Biochemist: The target is a Streptomyces TetR family transcriptional regulator C-terminal domain-containing protein, possibly just one domain of it: MARIVHSLLPTDPELRQDWRLWQELWVRSLRDETTRVFAVDLYAQLHAWVGGAIEQGVASGEFRPADVDRLGTPVLALSDGYGIRLMLGDPTVDVDDVLAAIWRPVAEELGLPPDFPEI

The starting design is a 65-residue minibinder: MKTIREIVFDYFEEQAKKLGVDLKKVNAKEAVREIKKKRGVYSRAIIILEFFEETGELEEFLKRR

The predicted pose of the binder on its target:
Amino acid sequence: MARIVHSLLPTDPELRQDWRLWQELWVRSLRDETTRVFAVDLYAQLHAWVGGAIEQGVASGEFRPADVDRLGTPVLALSDGYGIRLMLGDPTVDVDDVLAAIWRPVAEELGLPPDFPEI
Amino acid sequence: MKTIREIVFDYFEEQAKKLGVDLKKVNAKEAVREIKKKRGVYSRAIIILEFFEETGELEEFLKRR
Repeated sequence: MARIVHSLLPTDPELRQDWRLWQELWVRSLRDETTRVFAVDLYAQLHAWVGGAIEQGVASGEFRPADVDRLGTPVLALSDGYGIRLMLGDPTVDVDDVLAAIWRPVAEELGLPPDFPEI
Repeated sequence: MKTIREIVFDYFEEQAKKLGVDLKKVNAKEAVREIKKKRGVYSRAIIILEFFEETGELEEFLKRR
């Protein structure tokens, strides 16, 4: 789960390059219906990826039973919002604080340690 | 001005070149699989590549090069 949170954000040079592609999709979706349809489908795949990881951890006993959709939606929403700020180089937004802010409520629901683990 | 598809195809070629995946020797499915493996991470951009592989658009792009 922690690796997913990390890879949803522009946390290193490779992921920043990936985020440039993601932001381009977003900008174009405002003006192009075909791009907007693709973006909606890609969000469905993101939700399936995050939800699948939660389900896997519940099935293995690593996570406490949880509502997958209830947890996955805020993770993706927060990562979208914070990712924009990190890409802008907003000096008020620190990557470690962002990781902690997204992780802590997820860890509480899943029965995991509250501090963002090393990965 | 580039379309979103052209930008995705440029990203695909850049990743293949950077990671040593020879696009002349593999199909799109194999190329995306190798890129995923060599990157070692799943990301928003890799999901975009998988989407365009599943639609057949990456394969069509490779055939037209």

How does it sit?

Structural biologist: Its first helix runs along the target from E14 to R28, and its second offers R39 to target E14 and D18. A loop passes target S7 and W49, leading into helix 3, where binder R44 reaches target D80 while I47, I48, F51 and F52 cover a largely hydrophobic surface. All structures and outcomes here are computed, not measured.

Biochemist: Does K2->T with K18->I compromise recognition of the target?

Structural biologist: Yes, predicted recognition suffers, so the start remains the working design. Position 2 keeps its backbone hydrogen bond to target R28. In helix 1, isoleucine loses K18's salt bridge to target E14 and hydrogen bond to Q17, a plausible cost, though the edits aren't separated.

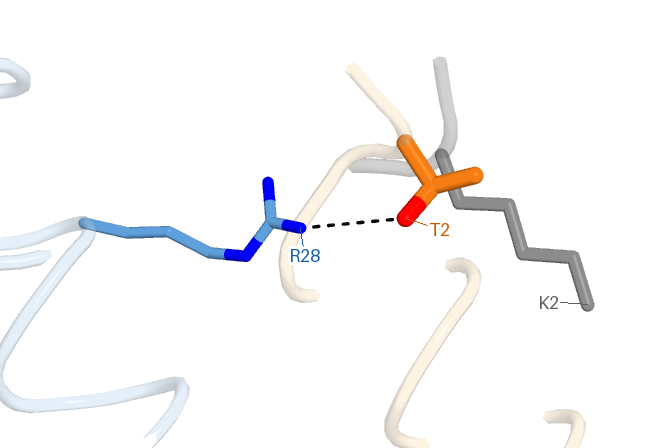
K2->T beside target R28, with the old side chain gray, the new one orange and target residues blue. Only one of the repeated predictions is pictured each time, with dashes for its possible hydrogen bonds; only those that persist from model to model count as bonds in the text.

Biochemist: Your verdict on I7->L: help, hindrance or neither?

Structural biologist: A predicted help, and it enters the working design. Both isomers rest against target E24 from helix 1, while binder Y11 gains packing against target D18. Leucine's different branching may let the helix settle better.

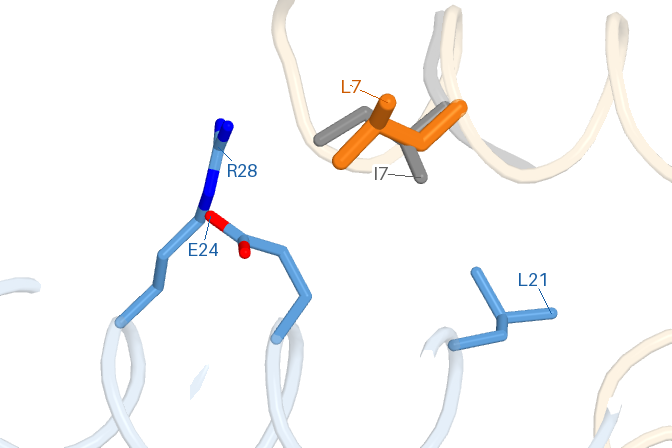
I7->L with target L21, E24 and R28.

Biochemist: Tell me plainly whether A45->G helps or harms binding.

Structural biologist: Neither, as modelled, so alanine stays. Removing this helix 3 methyl group loses most contact with target D18. Binder V8, Y11 and R44 gain packing on target L21, Q17 and L46 respectively, which may compensate.

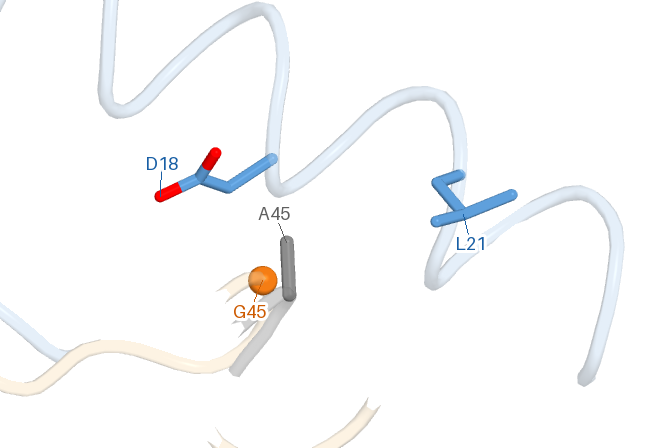
A45->G with target D18 and L21.

Biochemist: Say we put in R5->N. Gain, loss or no real change?

Structural biologist: No real change is predicted, and R5 stays. Although this helix 1 arginine initially lies against target F38, it has no lasting contact in the working design, and neither does asparagine.

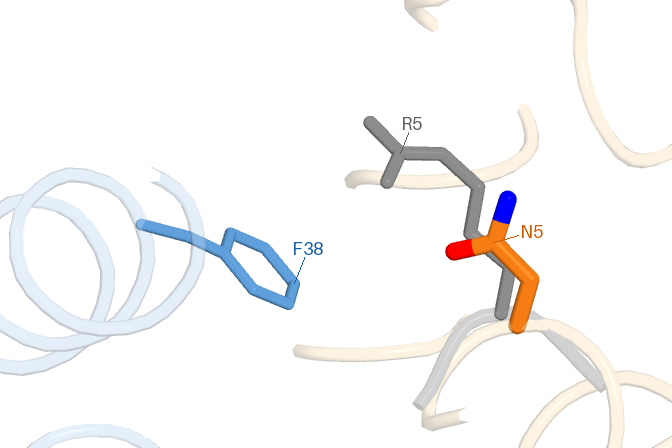
R5->N near target F38.

Biochemist: Does binder E14->D compromise recognition?

Structural biologist: No, computed recognition is about the same, and glutamate remains. The shorter acid still hydrogen-bonds from helix 1 to target Q17.

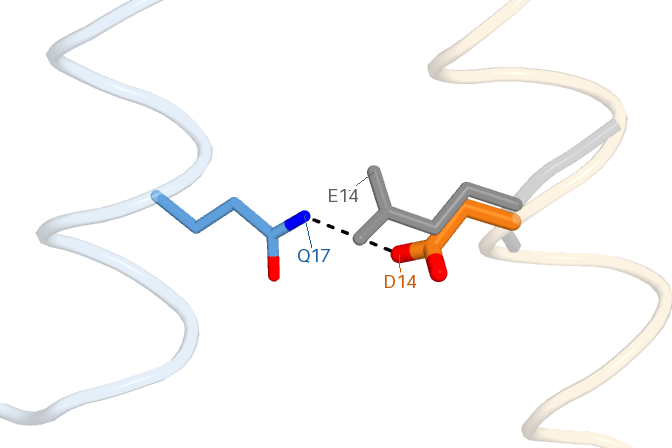
Binder E14->D beside target Q17.

Biochemist: Is M1->Q with E14->K a help, a hindrance or neither?

Structural biologist: Neither, by prediction, so neither is kept. The binder's first residue grazes target R28 before, and E24 and R28 afterwards. Binder positions 14 and 18 both lose their hydrogen bonds to target Q17, suggesting those bonds contribute little.

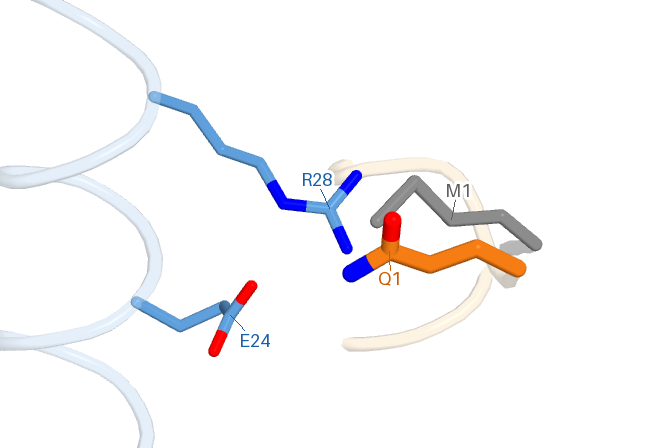
M1->Q with target E24 and R28.

Biochemist: Does L7->Y with I48->V help or harm?

Structural biologist: It harms predicted binding, and both are dropped. Tyrosine still meets target E24, and valine in helix 3 still meets L21, W22 and L42, so the contacts don't explain it. Extra bulk at 7 or poorer filling at 48 could be responsible.

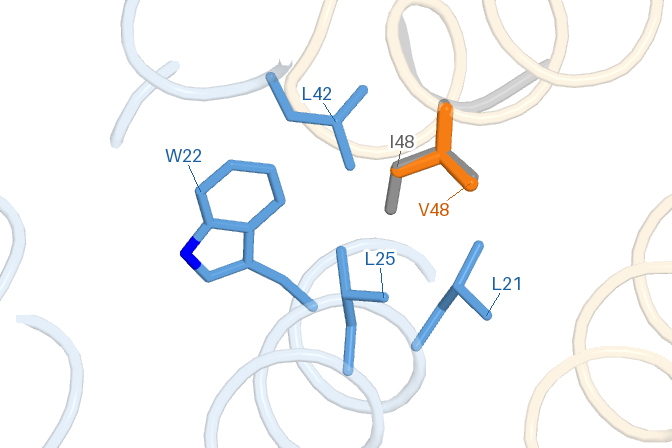
I48->V among target L21, W22, L25 and L42.

Biochemist: Suppose the binder carries E14->S. Gain, loss or no change?

Structural biologist: No real change in the prediction, so the working design stands. Serine gives up the bond to target Q17, and binder I4 loses packing against target E24. Again, that hydrogen bond looks dispensable.

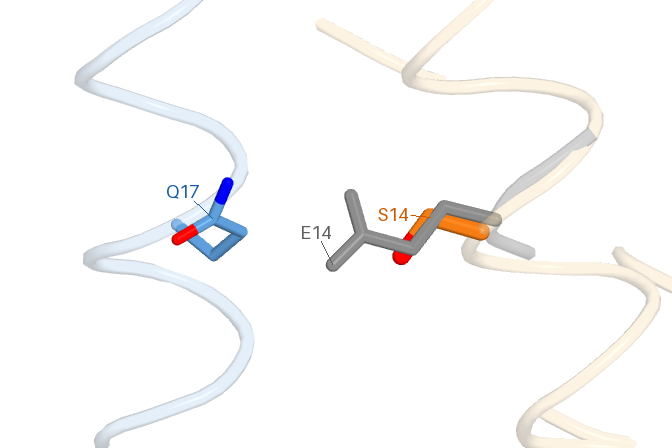
Binder E14->S near target Q17.

Biochemist: Does K18->M compromise recognition?

Structural biologist: Yes, modelled recognition weakens, and lysine stays. Methionine only brushes target Q17, where lysine makes a hydrogen bond. Since an earlier candidate loses that bond harmlessly, I suspect the positive charge near target E14 matters more.

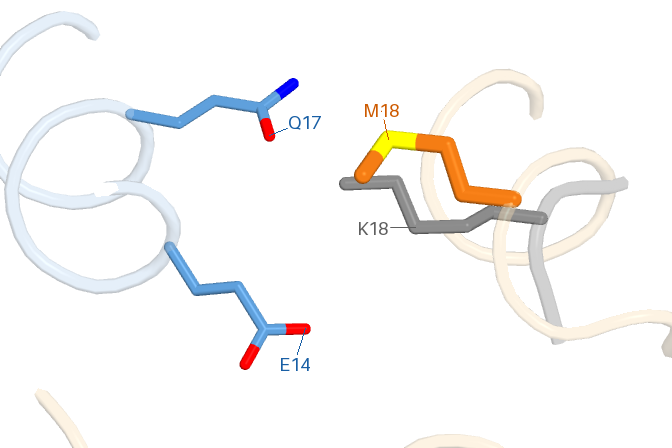
K18->M with target E14 and Q17.

Biochemist: What's your verdict on R39->N?

Structural biologist: A large predicted hindrance, so arginine is retained. From helix 2, it lies against target E14 and forms salt bridges with E14 and D18. Short, neutral asparagine holds no contact, apparently leaving that acidic patch without a countercharge.

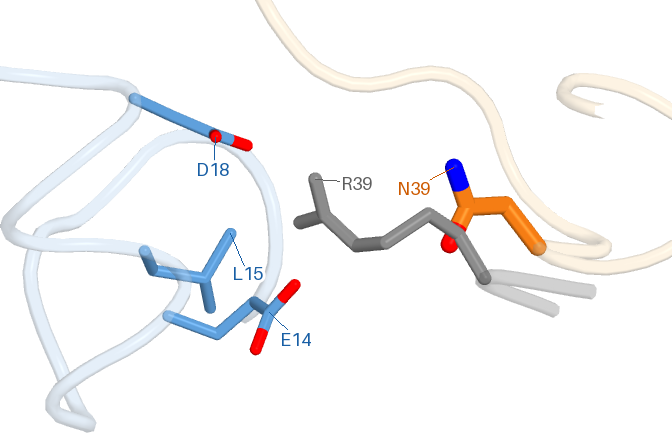
R39->N with target E14, L15 and D18.

Biochemist: Tell me whether V41->E with F51->S helps or harms.

Structural biologist: The pair helps predicted binding, and both join the working design. In the loop, valine hardly reaches target S7, whereas glutamate hydrogen-bonds to it, despite approaching the like-charged D12. In helix 3, serine gives up phenylalanine's packing against target D41 and L42, keeps F38 and adds a hydrogen bond to Q45. Either new bond could contribute, but neither edit can claim the credit alone.

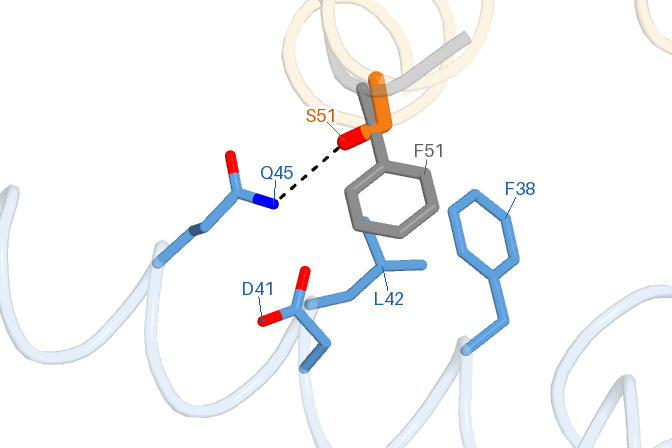
F51->S with target F38, D41, L42 and Q45.

Biochemist: Say we introduce V8->M. Gain, loss or neither?

Structural biologist: A large computed loss, so valine stays. From helix 1, valine just grazes target L21, while methionine packs against L21, L25 and F38. Binder Y11 and I47 gain contacts too. However, binder I48 loses target F38, and the hydrogen bonds from binder E14 and S51 to target Q17 and Q45 disappear. The longer side chain may crowd helix 3 out of position.

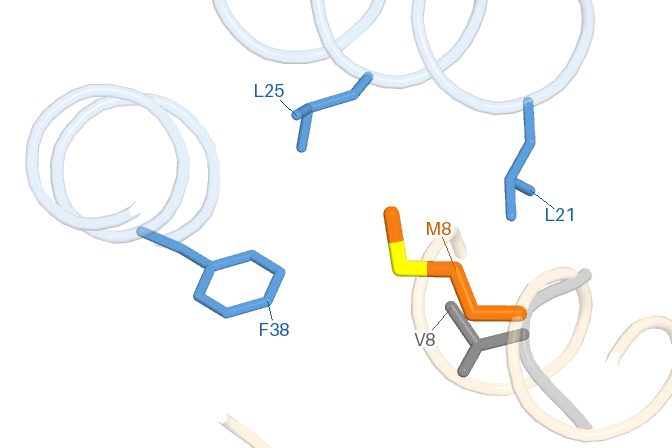
V8->M with target L21, L25 and F38.

Biochemist: Does I4->D compromise recognition?

Structural biologist: Yes, severely in the prediction, and it is discarded. Isoleucine in helix 1 nestles against target E24, L25 and R28. Aspartate keeps only L25 and adds a hydrogen bond to T35. That probably cannot repay the lost nonpolar packing and the cost of partly burying a charge.

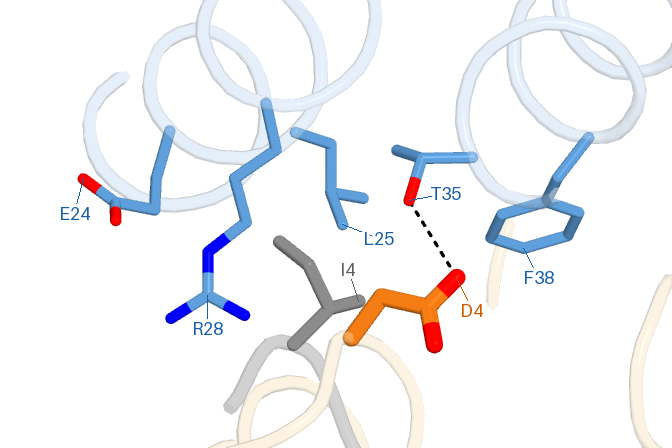
I4->D with target E24, L25, R28, T35 and F38.

Biochemist: Is binder E41->D a help, a hindrance or neither?

Structural biologist: Neither, as computed, so glutamate carries on. Aspartate trades the hydrogen bond to target S7 for packing against R3, and no longer sits close to the acidic D12. Those effects may cancel.

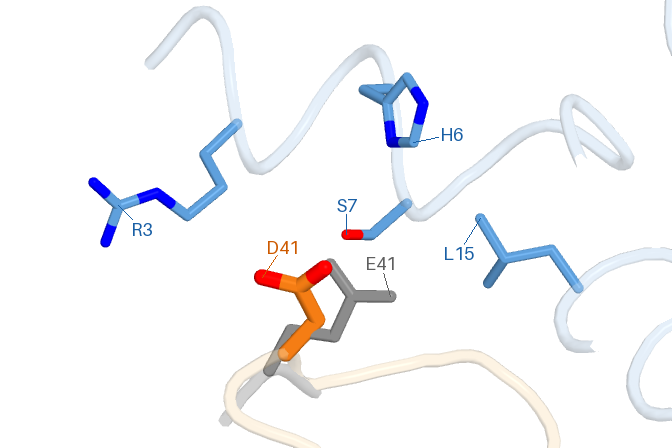
Binder E41->D with target R3, H6, S7 and L15.

Biochemist: Plainly, does K18->Y with I48->L help or harm?

Structural biologist: It greatly harms modelled binding, and neither is adopted. Position 18 swaps a glancing contact with target Q17 for one with E14. Leucine at 48 keeps target L21, F38 and L42 but loses W22 and L25, and binder Y11 loses packing against target D18. Both the lost charge and the altered shape are suspects.

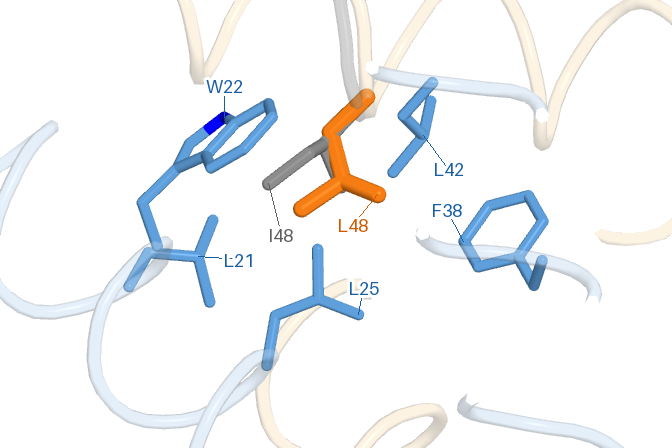
I48->L among target L21, W22, L25, F38 and L42.

Biochemist: Suppose we make S43->G. Gain, loss or no change?

Structural biologist: A large predicted loss, so serine remains. This loop residue hydrogen-bonds to target D18, while glycine merely skims S7 and W49. Binder I47 gains target W49, but R39 loses packing against target E14, and binder E41 and S51 lose their bonds to target S7 and Q45. Serine probably anchors a loop that glycine loosens.

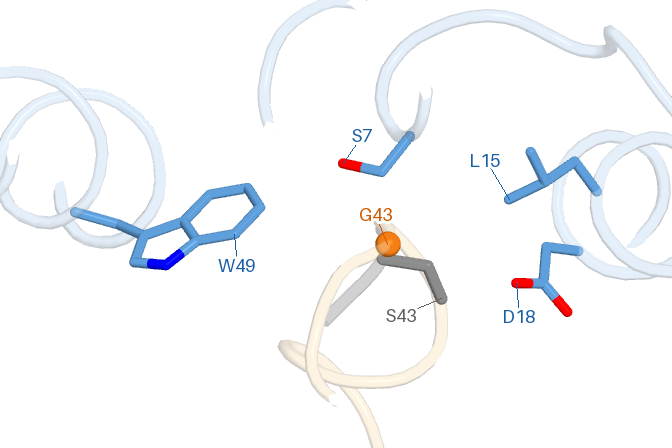
S43->G with target S7, L15, D18 and W49.

Biochemist: Does Y42->Q compromise recognition?

Structural biologist: No, predicted recognition improves, and this candidate becomes the working design. Glutamine preserves the packing against target W49 and adds a backbone hydrogen bond to S7. Binder E41 meanwhile leaves target S7 to lie against W49. The loop may fit better without the aromatic ring.

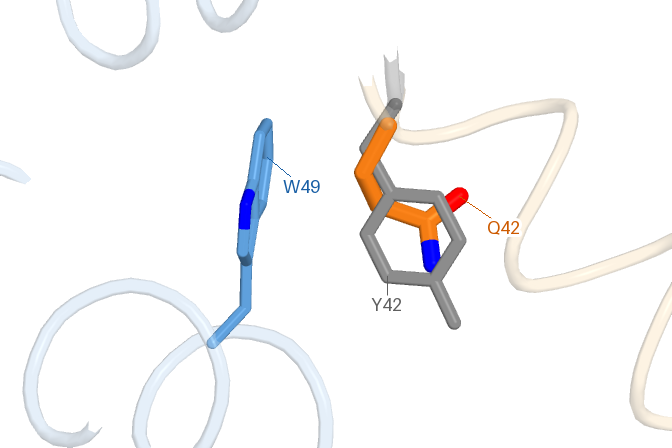
Y42->Q beside target W49.

Biochemist: Which design is best overall?

Structural biologist: The one carrying I7->L, V41->E, Y42->Q and F51->S, predicted to be far better than the start, with a confidently modelled interface: MKTIRELVFDYFEEQAKKLGVDLKKVNAKEAVREIKKKRGEQSRAIIILESFEETGELEEFLKRR

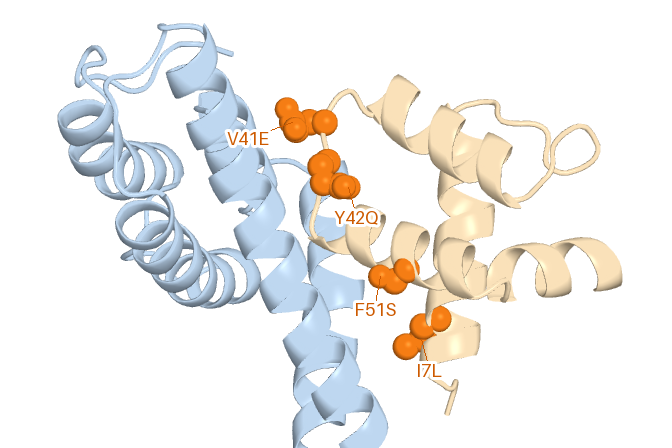
The final complex, with the target pale blue, the binder pale orange and side chains that differ from the start as orange spheres.

Biochemist: So what does this target want from a binder?

Structural biologist: The predictions favor a long, positive side chain at binder position 39 for target E14 and D18, and a small hydrogen-bonding one at 43 for D18. They also favor hydrophobic I4 against target E24, L25 and R28, leucine at 7, compact valine at 8 and lysine at 18. Isoleucine seems suited to 48, among target L21, W22, F38 and L42, though it changes only in paired edits.

Glutamine is favored at binder position 42, as are E41 and S51 together. Binder R44, reaching target L8, W19, W22, S79 and D80, looks central but is never varied, and the same goes for Y11, I47 and F52. Binder positions 5 and 14 appear tolerant, and 45 accepts glycine.

The predictions argue against an acid at 4, extra bulk at 8, a neutral residue at 18 or 39, and glycine at 43. Added contacts can still accompany weaker predicted binding when existing ones are displaced.